Mutations in a minibinder designed against a Paraburkholderia WYL domain-containing protein

The target is a WYL domain-containing protein from Paraburkholderia, possibly a single domain of it. The site spans strands, loops and a helical segment, and mixes tyrosines with charged residues.

Target sequence: MKVRDLIGHLRNADPDATVMLVSYDAPDADAEPVRSVRSDEKTWTYERGSSKGRPYESVYRGEPHSELRYDCENVTYDNVSVILLAT

Starting minibinder, 90 residues: NPADRLVEAKRIALELLAEWLERKGLPESYRVIAEAIESFARHAAGKFTDPEEQIAAFHRHLGIQLNANGVSEEDRRAIVRSHRQRLARV

Computed backbone of the complex, before any changes:
């Protein structure tokens, strides 16, 4: 999800609503409030490739892990910026 | 020490893999994924000074290998979450 996509969703929200995060596969009742929103000065990597014919993508902090992709095909890396929503 | 944390991360991943495959009734994938887990340690040797970065890289590798072997996104996320939880107790 890009920042522009999130803005599109938030335009329809109640501007006084509390922003909450629910973890993957967790019940909504376990959601936690977002306490900060920040950028990260460190570069992040957006990786795409395939392994045994199955496509994947991954976003991670720091430089490409290219030495660890010895068994992958058609691997591409992009520098990306991120925002971090912290609970 | 990154090497010591990676030894524990590997052990826990192999345990979780065995439990997951037994539950799903797909034991033939164990060997392929287990070899990928072992191979990470060889390829990552000396590449990380921060143990947290090494564990994050291990989780990415595990996710890629699980995906390559047809593990659903739901199951991949559950496996990685359980791994983080068990590793935190060690």
């Amino acid at each position: 999800m890009k920042v522009r996509d999130l803005i599109g969703h938030l335009r329809n929200a109640d501007p006084d609503a509390t922003v909450m995060l629910v973890s993957y596969d967790a019940p909504d009742a376990d959601a936690e409030p977002v306490r900060s929103v920040r950028s990260d000065e460190k570069t992040w990597t957006y990786e795409r490739g395939s392994s045994k014919g199955r496509p994947y993508e991954s976003v991670y902090r720091g430089e490409p892990h290219s030495e660890l992709r010895y068994d992958c095909e058609n691997v591409t890396y992009d520098n990306v910026s991120v925002i971090l929503l912290a609970t | 020490n990154p090497a010591d944390r990676l030894v524990e991360a590997k052990r826990i991943a192999l345990e979780l893999l065995a439990e997951w495959l037994e539950r799903k009734g797909l034991p033939e994938s164990y060997r392929v994924i287990a070899e990928a887990i072992e191979s990470f340690a060889r390829h990552a040797a000396g590449k990380f000074t921060d143990p947290e970065e090494q564990i994050a890289a291990f989780h990415r590798h595990l996710g890629i290998q699980l995906n390559a072997n047809g593990v659903s996104e739901e199951d991949r996320r559950a496996i990685v979450r359980s791994h983080r939880q068990r590793l935190a107790r060690v």

All structures and effects on binding are computed, not measured, and rest on assessing the interfaces of predicted complexes. Each mutant is made from, and compared with, the best design so far, called the reference. Mutations are always in the binder.

1. Q65→K + E74→K is predicted to be very helpful. The starting design cannot be placed reliably on the target, whereas this mutant can. K65, in helix 3, forms a hydrogen bond to target Y70 and a salt bridge with target D71, while K74, in helix 4, rests against target D25. Positive charge near these aspartates plausibly helps, although the comparison does not separate the mutations. Both are carried forward.

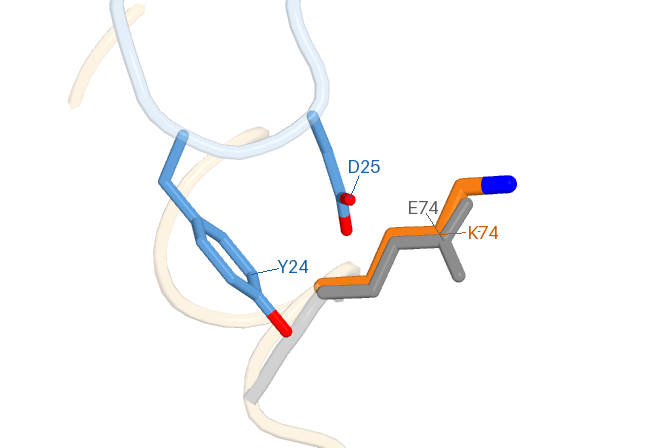
E74→K beside target Y24 and D25, with the old side chain in gray, the new one in orange and target residues in blue. Dashes in these pictures mark polar contacts in a single prediction; only those that persist from model to model count as bonds in the text.

2. I64→L is predicted to be very harmful. In the reference, I64 of helix 3 lies against target Y56 and R69; with leucine, no dependable complex emerges. The side chains are equal in size and both nonpolar, which suggests that isoleucine's branching near the backbone matters here.

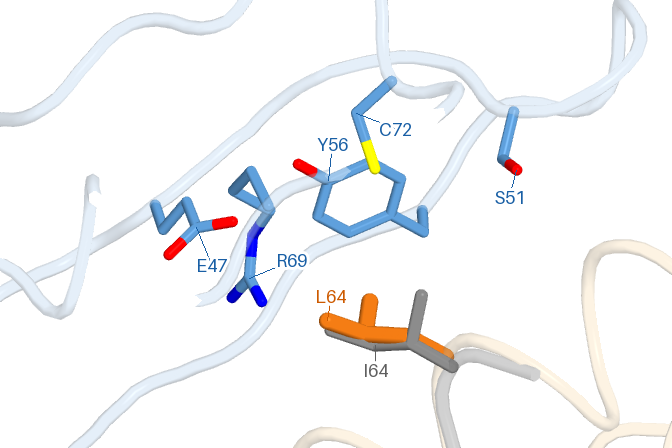
I64→L among target E47, S51, Y56, R69 and C72.

3. R60→L is predicted to be helpful and joins the reference. The helix 3 arginine hydrogen-bonds to the backbone of target V59 and contacts target Y60. Leucine gives up that bond but sits against target S58, Y60 and R69. A compact nonpolar side chain appears to suit this patch better than a long, charged one.

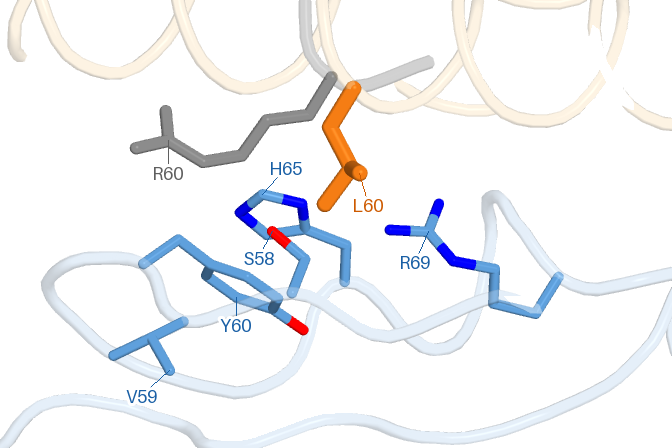
R60→L with target S58, V59, Y60, H65 and R69.

4. The pair A44→V + I64→N is predicted to be severely harmful. In the reference, A44 of helix 2 grazes target L68, and I64 meets target Y56 and R69. The mutant has no reliable placement. Either a polar group at 64 or extra bulk at 44 could be responsible.

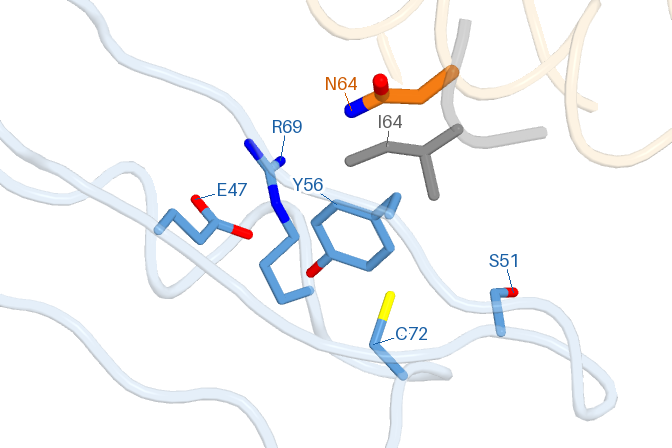
I64→N, laid onto the earlier design's pose, near target Y56 and R69.

5. R77→W is predicted to be harmless, with no clear gain. The helix 4 arginine lies against target Y24. Tryptophan keeps this contact and reaches target S23, while binder E73 also meets Y24. The position seems to have room for a large ring without benefiting from it, and R77 stays.

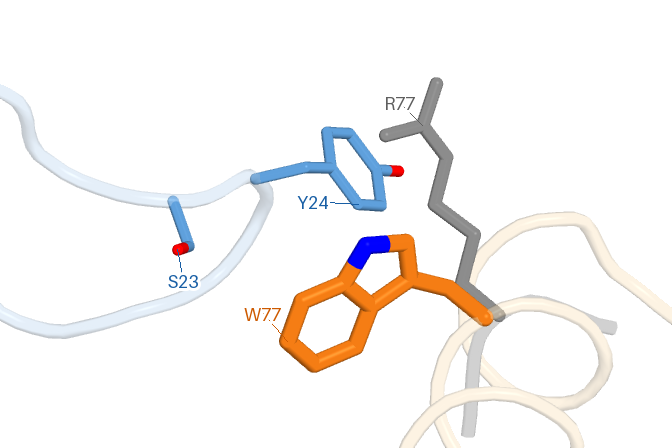
R77→W next to target S23 and Y24.

6. A57→L is predicted to be strongly harmful. The helix 3 alanine sits against target H65, and leucine additionally reaches target Y60. Binder N69 gains a hydrogen bond to target K52, but binder S39 and K47 lose their packing against target Y70 and E67, respectively, and binder E53 loses its salt bridge with target R61. The larger side chain may shift how the binder sits.

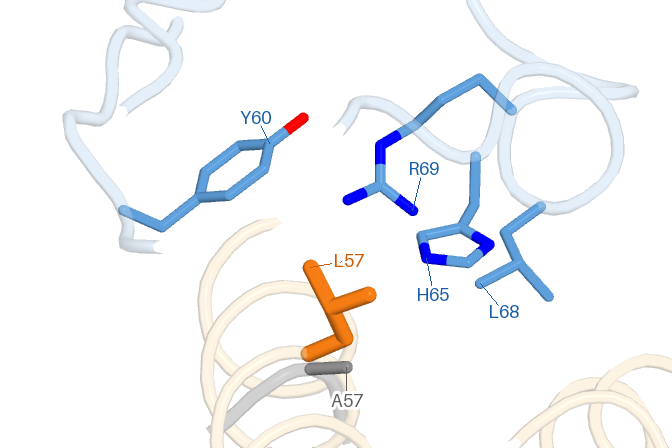
A57→L amid target Y60, H65, L68 and R69.

7. Together, S39→L + K74→F are predicted to be harmful. S39, in helix 2, rests on and hydrogen-bonds to target Y70, which leucine only brushes; binder K65 also loses its bond to Y70. F74 meets target Y24 and D25 more fully than lysine does, binder F48 gains contact with target L68, and binder N69 bonds to target K52. The losses at Y70 may outweigh these gains, but neither mutation is tested alone.

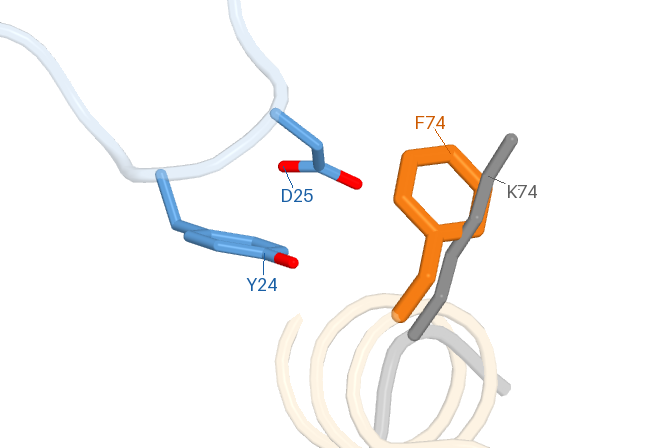
K74→F alongside target Y24 and D25.

8. The prediction for A57→S is that it is very harmful. Alanine's close contact with target H65 gives way to glancing contacts with target H65, L68 and R69. Binder F48 reaches L68, but target Y70 loses its packing with binder S39 and its hydrogen bond from binder K65. A hydroxyl may be poorly accommodated here; with mutant 6, this suggests a need for both small size and nonpolar character.

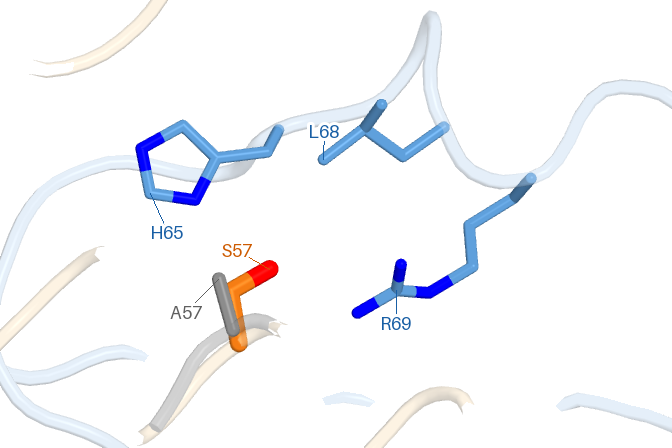
A57→S near target H65, L68 and R69.

9. I64→Y + R77→Y is predicted to be highly harmful. The reference contacts, I64 with target Y56 and R69 and R77 with target Y24, give way to an uncertain binding arrangement. Since 77 tolerates tryptophan and 64 does not tolerate even leucine, I64→Y is the likelier cause, though it is not isolated.

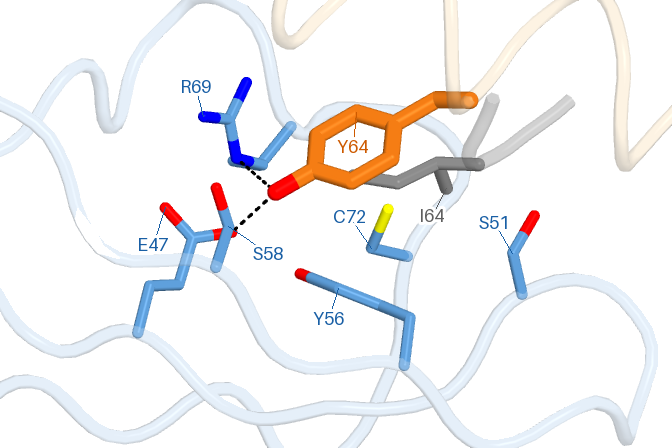
I64→Y with nearby target residues, including Y56, S58 and R69.

10. K10→L is predicted to be helpful, and this mutant becomes the reference. Neither residue at this helix 1 position contacts the target consistently, although binder K74 now settles against target Y24. Leucine might improve packing within the binder, but the contacts do not directly explain the gain.

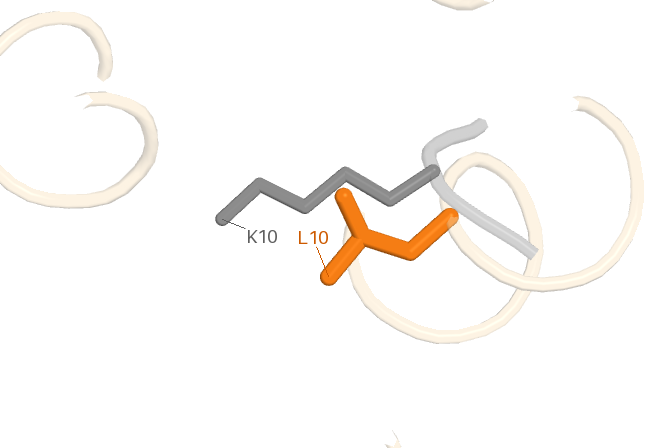
K10→L, with no target residue close enough to be drawn.

11. The reversion L60→R is predicted to be harmful. Arginine regains its hydrogen bond to the backbone of target V59 and keeps contact with target Y60, but lacks leucine's contact with target S58. As in mutant 3, nonpolar fit seems worth more than the bond, perhaps because arginine is costly to withdraw from water.

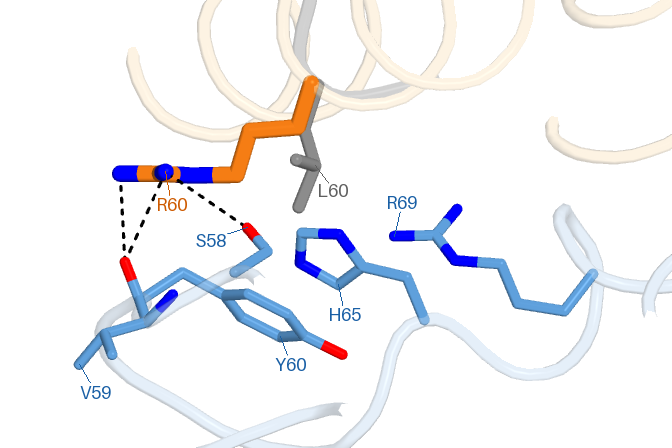
L60→R beside target S58, V59 and Y60.

12. A68→F is predicted to be severely harmful. The helix 3 alanine nestles against target S51 and K52, whereas phenylalanine retains only S51. Binder S39 also loses its hydrogen bond to target Y70, and binder K74 its packing against target Y24. The ring is probably too large to allow the same close approach.

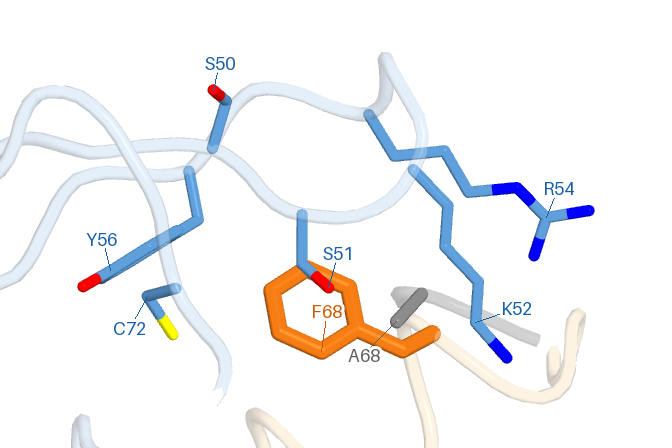
A68→F among target S50, S51, K52, R54, Y56 and C72.

13. For K65→N, the predicted effect is harmful. Lysine's hydrogen bond to target Y70 and salt bridge with target D71 disappear, and asparagine finds no lasting contact. Binder K74 also loses its packing against target Y24. The shorter, neutral side chain presumably lacks the necessary reach and charge, supporting a role for K65 in mutant 1.

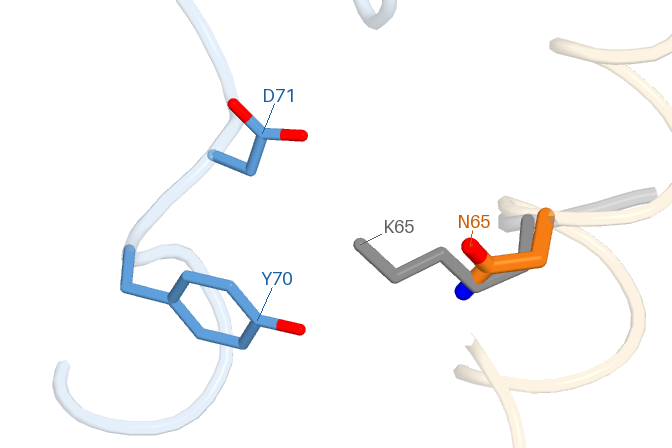
K65→N next to target Y70 and D71.

14. L60→R + K74→A is predicted to be harmful. Arginine keeps contact with target Y60 but not S58, and alanine only skims target Y24, where lysine rests. The hydrogen bond from binder S39 to target Y70 and the salt bridge from binder E53 to target K42 are lost. Because L60→R is unfavorable alone, the effect of K74→A remains unclear.

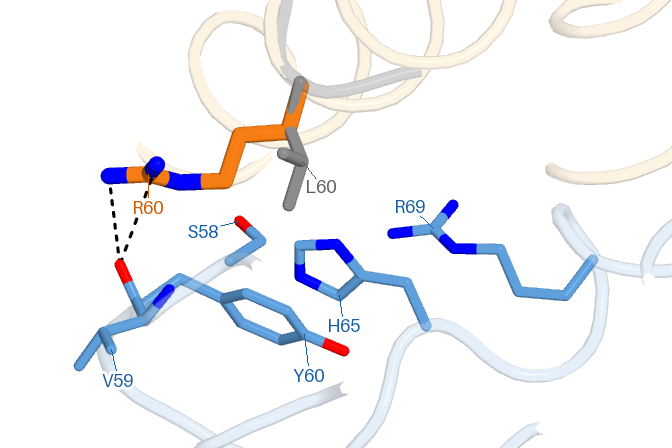
L60→R with target S58, V59, Y60, H65 and R69.

15. E53→D is predicted to be harmless, an essentially neutral change that is not adopted. The helix 3 glutamate forms salt bridges with target K42 and R61. The shorter aspartate reaches only R61, but binder D50 now pairs with R61 too, possibly compensating.

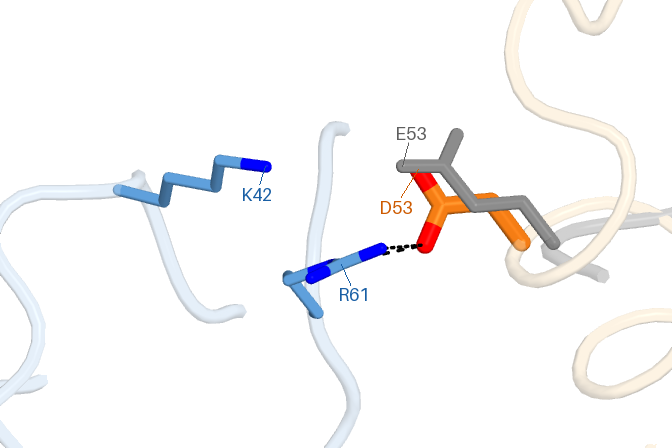
E53→D near target K42 and R61.

16. A44→I is predicted to be very harmful. Both side chains lie against target L68, and binder N69 gains a hydrogen bond to target K52, so the contacts do not explain the decline. Crowding, or isoleucine's weaker preference for helices, is a possible cause.

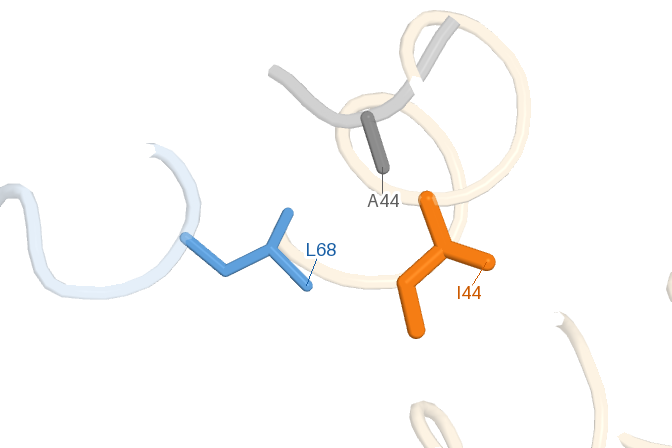
A44→I beside target L68.

The best design overall is mutant 10, carrying K10→L + R60→L + Q65→K + E74→K. Its interface is modelled with confidence, and its predicted binding is far better than that of the start.

Final sequence: NPADRLVEALRIALELLAEWLERKGLPESYRVIAEAIESFARHAAGKFTDPEEQIAAFHLHLGIKLNANGVSEKDRRAIVRSHRQRLARV

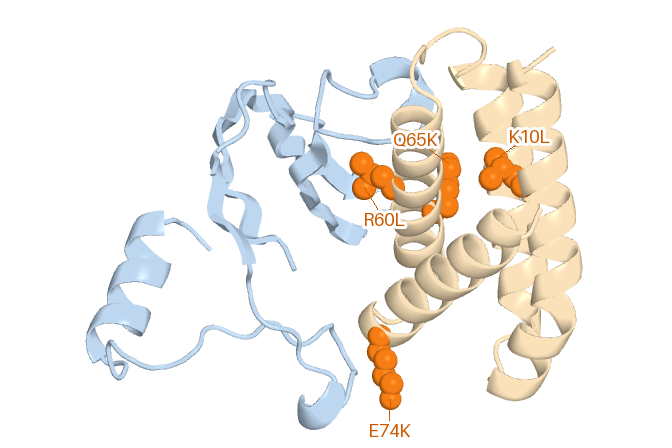
The whole final complex, with the target in pale blue, the binder in pale orange and side chains that differ from the start as orange spheres.

Against this target, the predictions favor an interface carried by binder helix 3, with isoleucine at 64 against target Y56 and R69, leucine at 60 against target S58 and Y60, and lysine at 65 reaching target Y70 and D71. Either acidic residue serves at 53, opposite target R61. Helix 2 adds support, with S39 and H43 at target Y70, and F40 and A44 at target L68. In helix 4, K74 and either arginine or tryptophan at 77 meet target Y24. Away from the interface, leucine is preferred to lysine at 10.

The predictions also favor keeping alanine at binder positions 44, 57 and 68, and avoiding added bulk there, a hydroxyl at 57, arginine at 60, or replacement of I64. New contacts alone are a poor guide: the bond from binder N69 to target K52 is gained only in mutants that fare worse. Close fit at the small nonpolar positions, with the polar contacts at target Y70 and D71 preserved, appears to matter more.